The surface this nanobody covers is a stretch of beta strands, bordered by loops and a helical patch, where hydrophobic side chains sit among acidic ones. It belongs to a DUF2442 domain-containing protein from Sphingomonadaceae.

Target sequence: MARTQQTFVNDKDSPIYISVEIRPECFELEPGEKLTLIWNAAEDGDAAQVNFINDRELVVWPEGDLDGMQFLINGEPARDRSWDFKHK

Starting nanobody: EVQLVESGGGVVQPGGSLRLSCAASGFTISSDSMYWYRQAAGIERELIAIIDILIRLSYVDSVKGRFTISRDNSENTMYLQMNSLRAEDTGLYYCAKYNQDEETRRYSVIWGQGTLVTVSS

The predicted pose of the binder on its target:
Amino acid sequence: MARTQQTFVNDKDSPIYISVEIRPECFELEPGEKLTLIWNAAEDGDAAQVNFINDRELVVWPEGDLDGMQFLINGEPARDRSWDFKHK
Amino acid sequence: EVQLVESGGGVVQPGGSLRLSCAASGFTISSDSMYWYRQAAGIERELIAIIDILIRLSYVDSVKGRFTISRDNSENTMYLQMNSLRAEDTGLYYCAKYNQDEETRRYSVIWGQGTLVTVSS
């Protein structure tokens, strides 16, 4: 396992959604916002698989140990920005 | 043992409807994200719909507004309601789930056998 981070940037003029599978988190990013995922990634291959399911939604499958995964928006802790947190 | 079995495919005219089923065994369908894929001849299998554990739904643009994913937990079954079918919807339809290997922490995909949908005039 290697500590890894990946940043996704909304460079569009409207919100995008980033779903983190198989975890429940989903983040809405306003134009110009950046989401950073930090986790202990699996080695010897891709750290994550990524698919644009539609023009506004990205699905990310991080591989590795997803326990203790951190989420930052514009460098600040963002767990409370996730859809699942808001709907608890 | 985890298994997925699709059914409900068939031949339908453009504008018609079909309802696909994905019967799950070996796990509780509500405890995992579940996926629909399709594969037309000569094309790679494509993800078309997701239902996650919190019942959030995602669709590719080409089916959004026409297809609806749902599940029935009492039957341990996922569905894909397909309305306003078009010729380009013709293909094999697969349900899927992801498992994470305990040692490698890599995902593997569990596929059903597929059910064929043919949209022809």
């Amino acid at each position: 396992m290697a500590r890894t981070q990946q940043t996704f940037v909304n460079d569009k003029d409207s919100p995008i959604y980033i779903s983190v599978e198989i975890r429940p988190e989903c983040f809405e990013l306003e134009p110009g916002e950046k989401l950073t995922l930090i986790w202990n990634a699996a080695e010897d291959g891709d750290a994550a698989q990524v698919n644009f399911i539609n023009d506004r939604e990205l699905v990310v499958w991080p591989e590795g140990d997803l326990d203790g995964m951190q989420f930052l928006i514009n460098g600040e802790p963002a767990r409370d920005r996730s859809w699942d947190f808001k709907h608890k | 043992e985890v298994q997925l079995v699709e059914s409900g495919g068939g031949v339908v005219q453009p504008g018609g409807s079909l309802r696909l089923s994905c019967a799950a065994s070996g796990f509780t369908i509500s405890s995992d994200s579940m996926y629909w894929y399709r594969q037309a001849a000569g094309i790679e299998r494509e993800l078309i719909a997701i239902i996650d554990i919190l019942i959030r739904l995602s669709y590719v643009d080409s089916v959004k507004g026409r297809f609806t994913i749902s599940r029935d937990n009492s039957e341990n079954t996922m569905y894909l309601q397909m309305n306003s079918l078009r010729a380009e919807d013709t293909g094999l339809y697969y349900c899927a789930k992801y498992n994470q290997d305990e040692e490698t922490r890599r995902y593997s995909v569990i596929w059903g056998q597929g059910t064929l949908v043919t949209v022809s005039s």

All structures and rankings here are computed predictions of interface quality, and none has been tested by experiment. Residues are numbered sequentially along each chain, without an antibody numbering scheme. Each mutant is made from and compared with the current lead, initially the starting nanobody.

Q: What happens when CDR1 is mutated from tyrosine 35 to phenylalanine?

A: The mutant ranks worse. Tyrosine hydrogen-bonds to the target's Glu21 and Trp61 and rests against that tryptophan. Phenylalanine keeps the packing but has no hydroxyl for the bonds, which suggests that the polar tip matters.

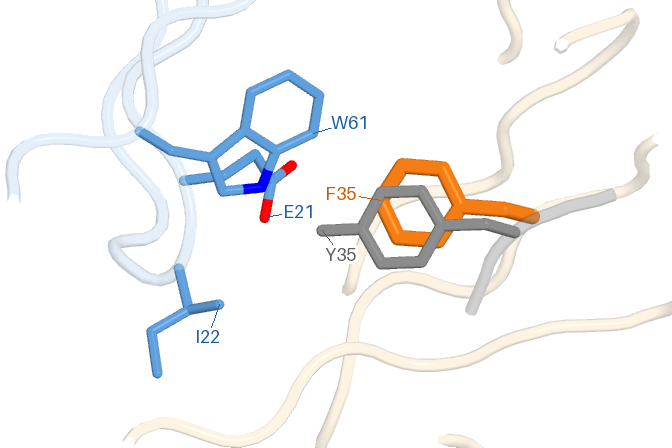
Tyrosine 35 to phenylalanine, with the old side chain gray, the new one orange, and target residues Glu21, Ile22 and Trp61 blue. Dashes in these pictures mark polar contacts in a single prediction; a bond that most other predictions lack is treated as absent in the text.

Q: How about tyrosine 35 to isoleucine?

A: This also ranks worse. Isoleucine reaches the target's Trp61 but cannot make the hydrogen bonds, and the binder's Ile50 loses its packing against target Ile53 and Val59.

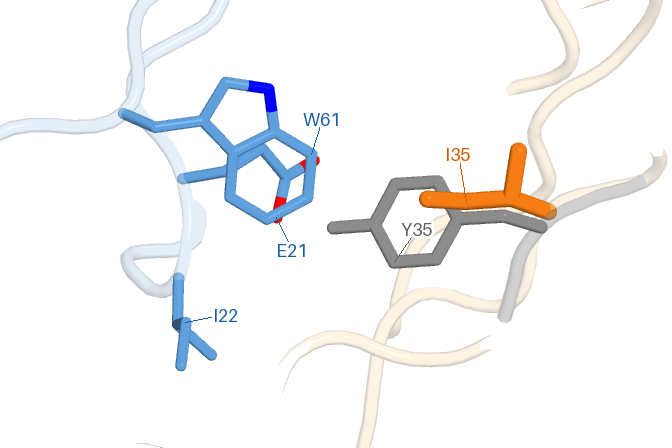
Tyrosine 35 to isoleucine, beside target Glu21, Ile22 and Trp61.

Q: In CDR2, what does leucine 54 to phenylalanine do?

A: It ranks worse. The ring keeps leucine's contacts with target Trp83 and Asp84 and adds Pro24, but the binder's Ile53 loses that same proline. CDR3 also gives up a backbone hydrogen bond and a salt bridge, so the extra bulk may shift the binder's seating.

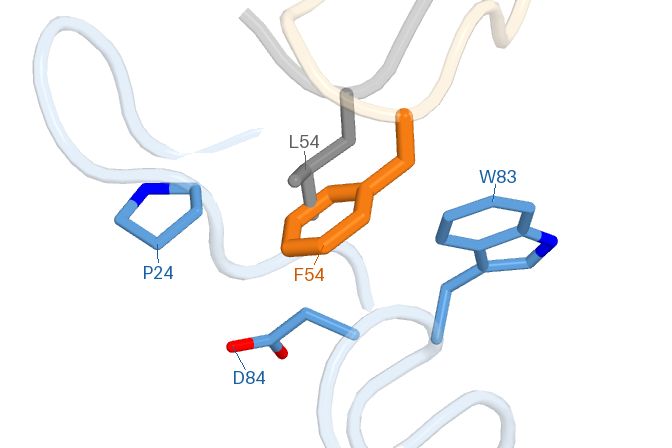
Leucine 54 to phenylalanine, with target Pro24, Trp83 and Asp84.

Q: And serine 58 to methionine, also in CDR2?

A: The ranking is about the same, and the mutation is not kept. Serine's hydrogen bond to target Glu57 gives way to packing against Ser19, Ile53 and Glu57 on the target, apparently an even trade.

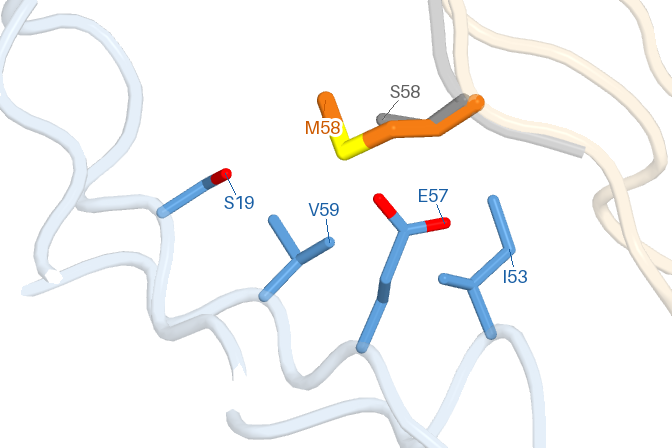
Serine 58 to methionine, among target Ser19, Ile53, Glu57 and Val59.

Q: How does tyrosine 35 to lysine fare?

A: It ranks far worse. The nanobody can no longer be placed reliably, so there are no new contacts to read. A flexible, charged chain is probably a poor substitute for a ring against the target's Trp61, even with acidic Glu21 nearby.

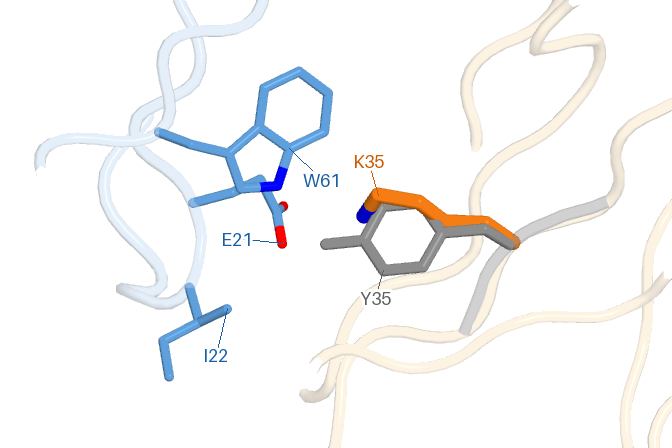
Tyrosine 35 to lysine, laid onto the current lead's pose near target Glu21, Ile22 and Trp61.

Q: What about tyrosine 35 to histidine?

A: Histidine ranks worse. It only grazes the target's Glu21 and Trp61. Although aromatic and able to hydrogen-bond, it seems too short to do tyrosine's job.

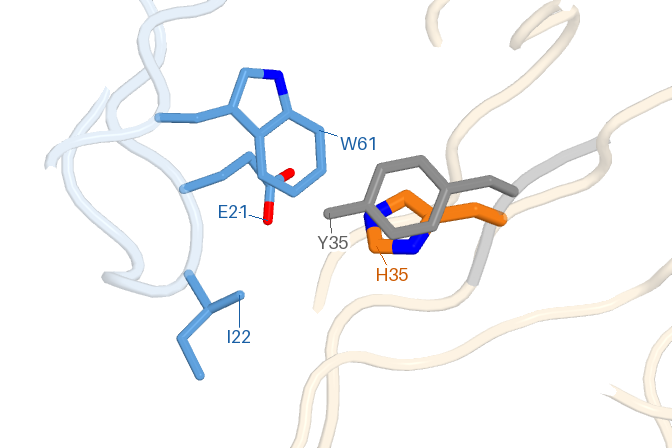
Tyrosine 35 to histidine, beside target Glu21, Ile22 and Trp61.

Q: What follows from aspartate 52 to asparagine in CDR2?

A: The mutant ranks better and becomes the current lead. Either side chain makes only marginal contact with target Glu21 and Pro24, while packing against target Trp83 passes from the binder's Leu54 to its Arg56. These contacts explain little, but removing a negative charge near Glu21 plausibly eases repulsion.

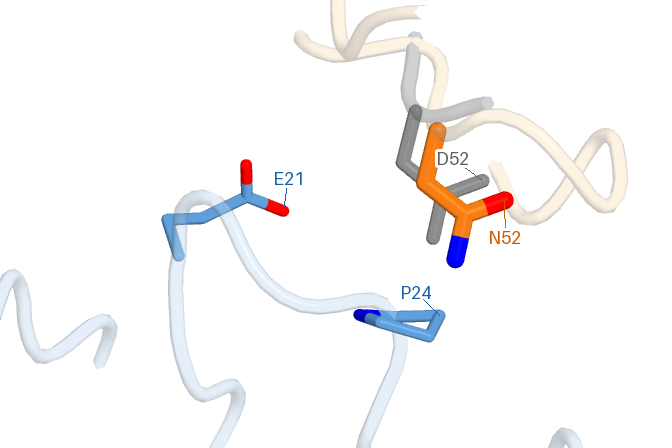
Aspartate 52 to asparagine, near target Glu21 and Pro24.

Q: In CDR3, how does tyrosine 98 to arginine compare?

A: It ranks better, and Arg98 joins Asn52 in the current lead. Arginine preserves the packing against target Trp61 and adds Ile22. The binder's Asn52 gains a hydrogen bond to the target's Pro24 backbone, though binder Tyr35 and Tyr107 give up some contacts. Positive charge may suit this acidic neighborhood, even without a salt bridge from Arg98.

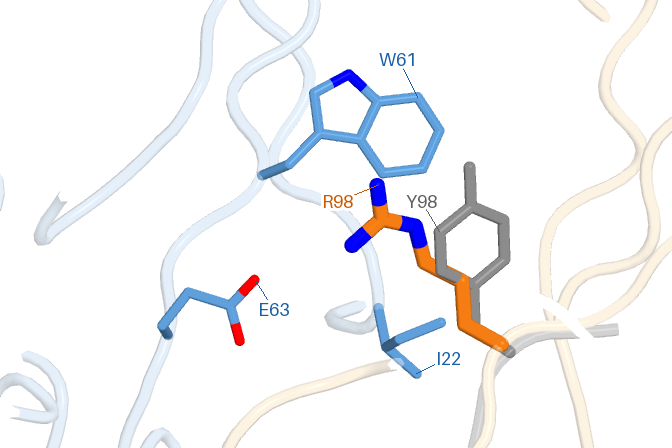
Tyrosine 98 to arginine, with target Ile22, Trp61 and Glu63.

Q: What if that position goes from arginine 98 to isoleucine?

A: The result ranks worse. Isoleucine touches the same target residues, Ile22 and Trp61, so packing alone seems insufficient. The missing charge may be responsible, or the lost contact between the binder's framework Leu47 and Trp61, despite gains elsewhere in CDR3.

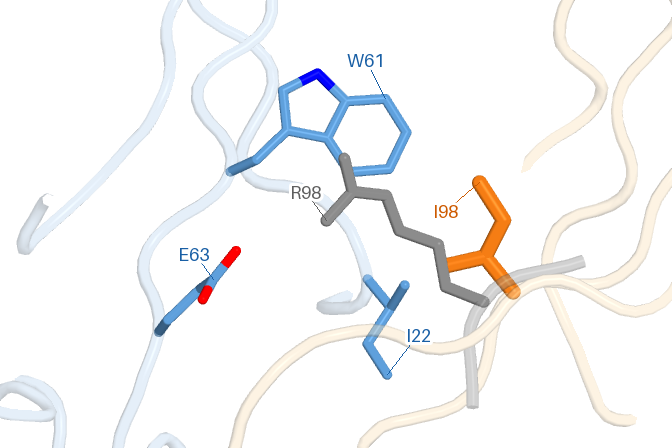
Arginine 98 to isoleucine, with target Ile22, Trp61 and Glu63.

Q: Back in CDR1, what comes of serine 33 to asparagine?

A: This mutant ranks far worse. Asparagine retains the hydrogen bond to target Glu21 and adds one to the Arg23 backbone. Binder Tyr107 gains contacts too, but binder Leu47 and Ile50 lose packing, and Arg56 loses its hydrogen bond to target Ser19. The larger side chain may nudge the binder off the strands.

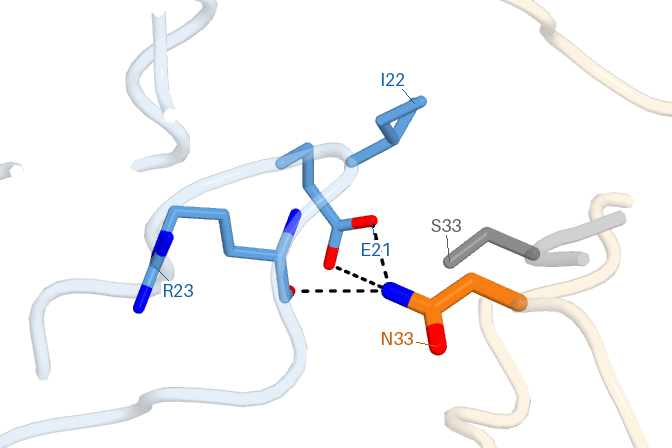
Serine 33 to asparagine, beside target Glu21, Ile22 and Arg23.

Q: Where does asparagine 52 to glutamine land?

A: It ranks far worse. The longer amide hydrogen-bonds to target Glu21 instead of the Pro24 backbone. Some contacts form elsewhere, but binder Leu54 leaves Pro24 and binder Arg56 loses its bond to target Ser19. Length appears to matter here as well as charge.

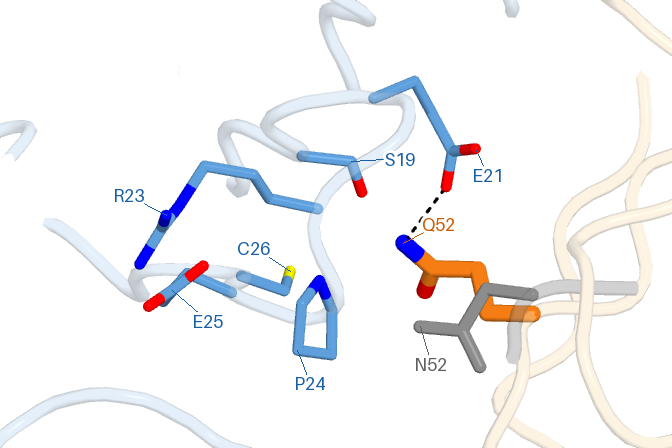
Asparagine 52 to glutamine, with target residues including Ser19, Glu21 and Pro24.

Q: And asparagine 52 to aspartate, restoring the starting residue?

A: The reversal ranks far worse. No dependable pose emerges, whereas asparagine bonds to the target's Pro24 backbone. Aspartate lacks the amide's hydrogen-bond donor and returns a negative charge near target Glu21, and either could explain the drop.

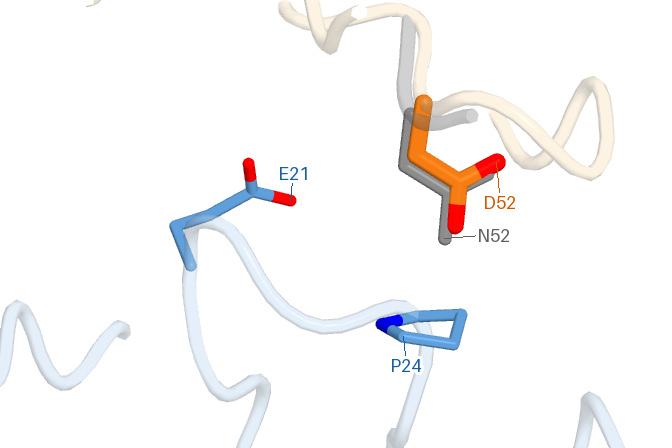
Asparagine 52 to aspartate, laid onto the current lead's pose near target Glu21 and Pro24.

Q: What is the effect of arginine 56 to asparagine in CDR2?

A: The design ranks far worse. Arginine forms a salt bridge with the target's Glu57, hydrogen-bonds to its Ser19, and lies against its Cys26 and Trp83. Short, neutral asparagine merely brushes target Cys26, Trp83 and Lys86, suggesting that both reach and charge count.

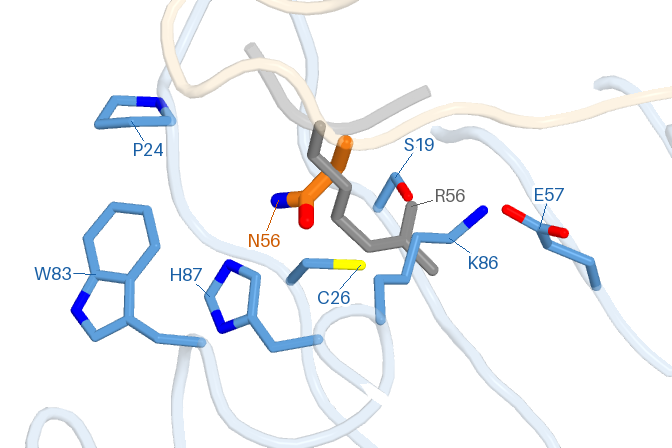
Arginine 56 to asparagine, with target residues including Ser19, Cys26, Glu57 and Trp83.

Q: How about arginine 106 to glutamine in CDR3?

A: Glutamine ranks far worse. Arginine lies against target Ala42, Gly45 and Glu63 and hydrogen-bonds to the backbone of Glu43 and Asp46. Its replacement hardly reaches target Asp44 and Glu63, and binder Arg105 loses its backbone bond to target Gly64. Arg106 probably anchors CDR3 to these acidic loops.

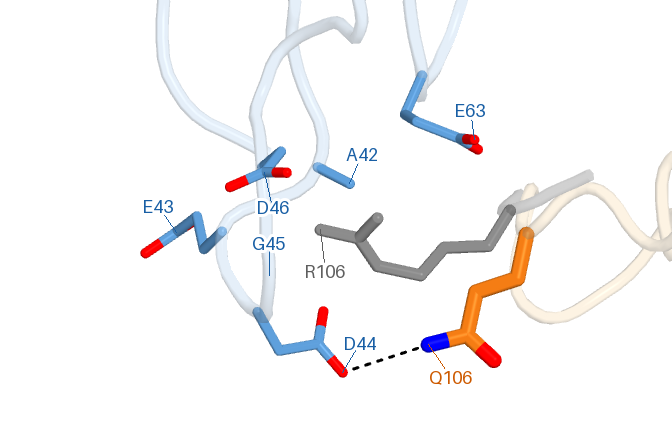
Arginine 106 to glutamine, with target Ala42 through Asp46 and Glu63.

Q: What does leucine 54 to lysine do in CDR2?

A: It ranks better, so Lys54 enters the current lead. Lysine touches target Pro24 and Asp84 just as leucine does, leaving the gain unexplained by contacts. A positive charge near Asp84 is a plausible reason, although no salt bridge appears.

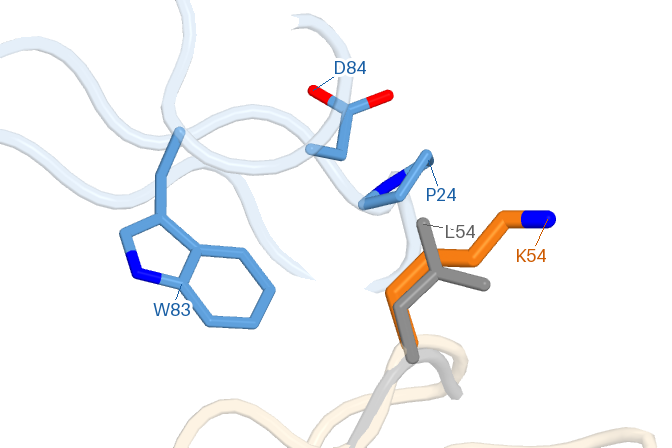
Leucine 54 to lysine, with target Pro24, Trp83 and Asp84.

Q: With Lys54 in the binder, how does serine 33 to asparagine fare?

A: Once again it ranks far worse. Asparagine keeps the bond to target Glu21 and adds others to the Ile22 and Arg23 backbone, and binder Tyr107 gains contacts. However, binder Lys54, Arg56 and Arg106 lose their respective contacts with target Pro24, Ser19 and Ala42. Extra local bonds seem to come at the expense of the wider fit.

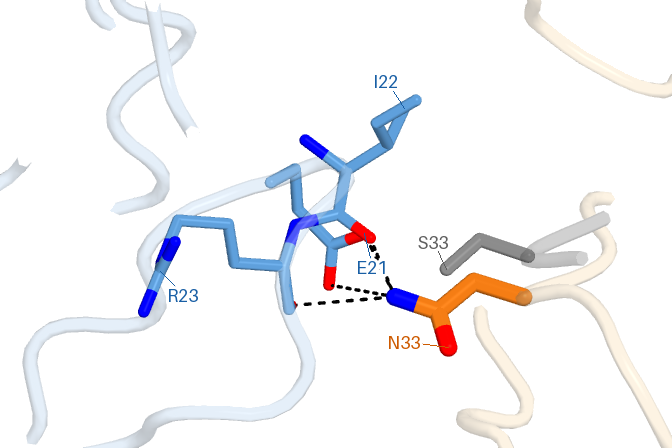
Serine 33 to asparagine, near target Glu21, Ile22 and Arg23.

The best design combines aspartate 52 to asparagine, tyrosine 98 to arginine and leucine 54 to lysine. It ranks far better than the start, and its interface is predicted with confidence.

Final sequence: EVQLVESGGGVVQPGGSLRLSCAASGFTISSDSMYWYRQAAGIERELIAIINIKIRLSYVDSVKGRFTISRDNSENTMYLQMNSLRAEDTGLYYCAKRNQDEETRRYSVIWGQGTLVTVSS

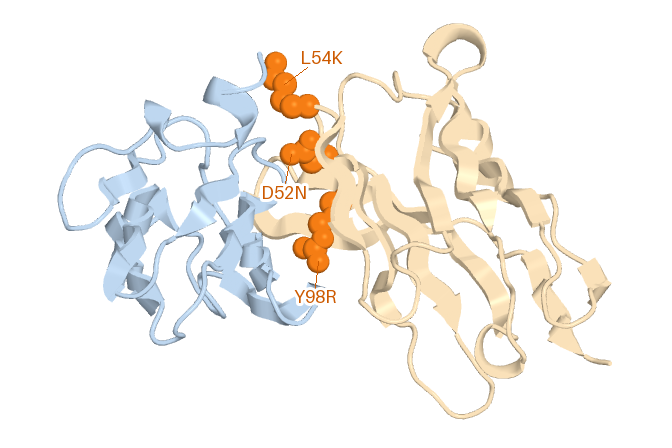
The final complex, with the target pale blue, the binder pale orange, and side chains that differ from the start as orange spheres.

The predictions favor a binder that covers this target's hydrophobic strand residues and brings long, positive side chains to the acidic surface around them. Binder Leu47, Ile50 and Val60 cover the patch formed by target Ile53, Val59 and Trp61. Binder Arg56 and Arg106 look like the main charged anchors, one at target Glu57 and the other along the target loop from Ala42 to Asp46. Arginine is also preferred at binder position 98, and lysine at 54.

Around the target's Glu21, the predictions favor a precise polar fit from the binder: a small serine at 33, tyrosine's ring and hydroxyl at 35, and a short, neutral asparagine at 52. Position 58 accepts either serine or methionine. The changes to avoid are asparagine at 33, replacing the tyrosine at 35, an acid or a longer amide at 52, a bulky ring at 54, isoleucine at 98, and shorter, neutral amides in place of the arginines at 56 and 106.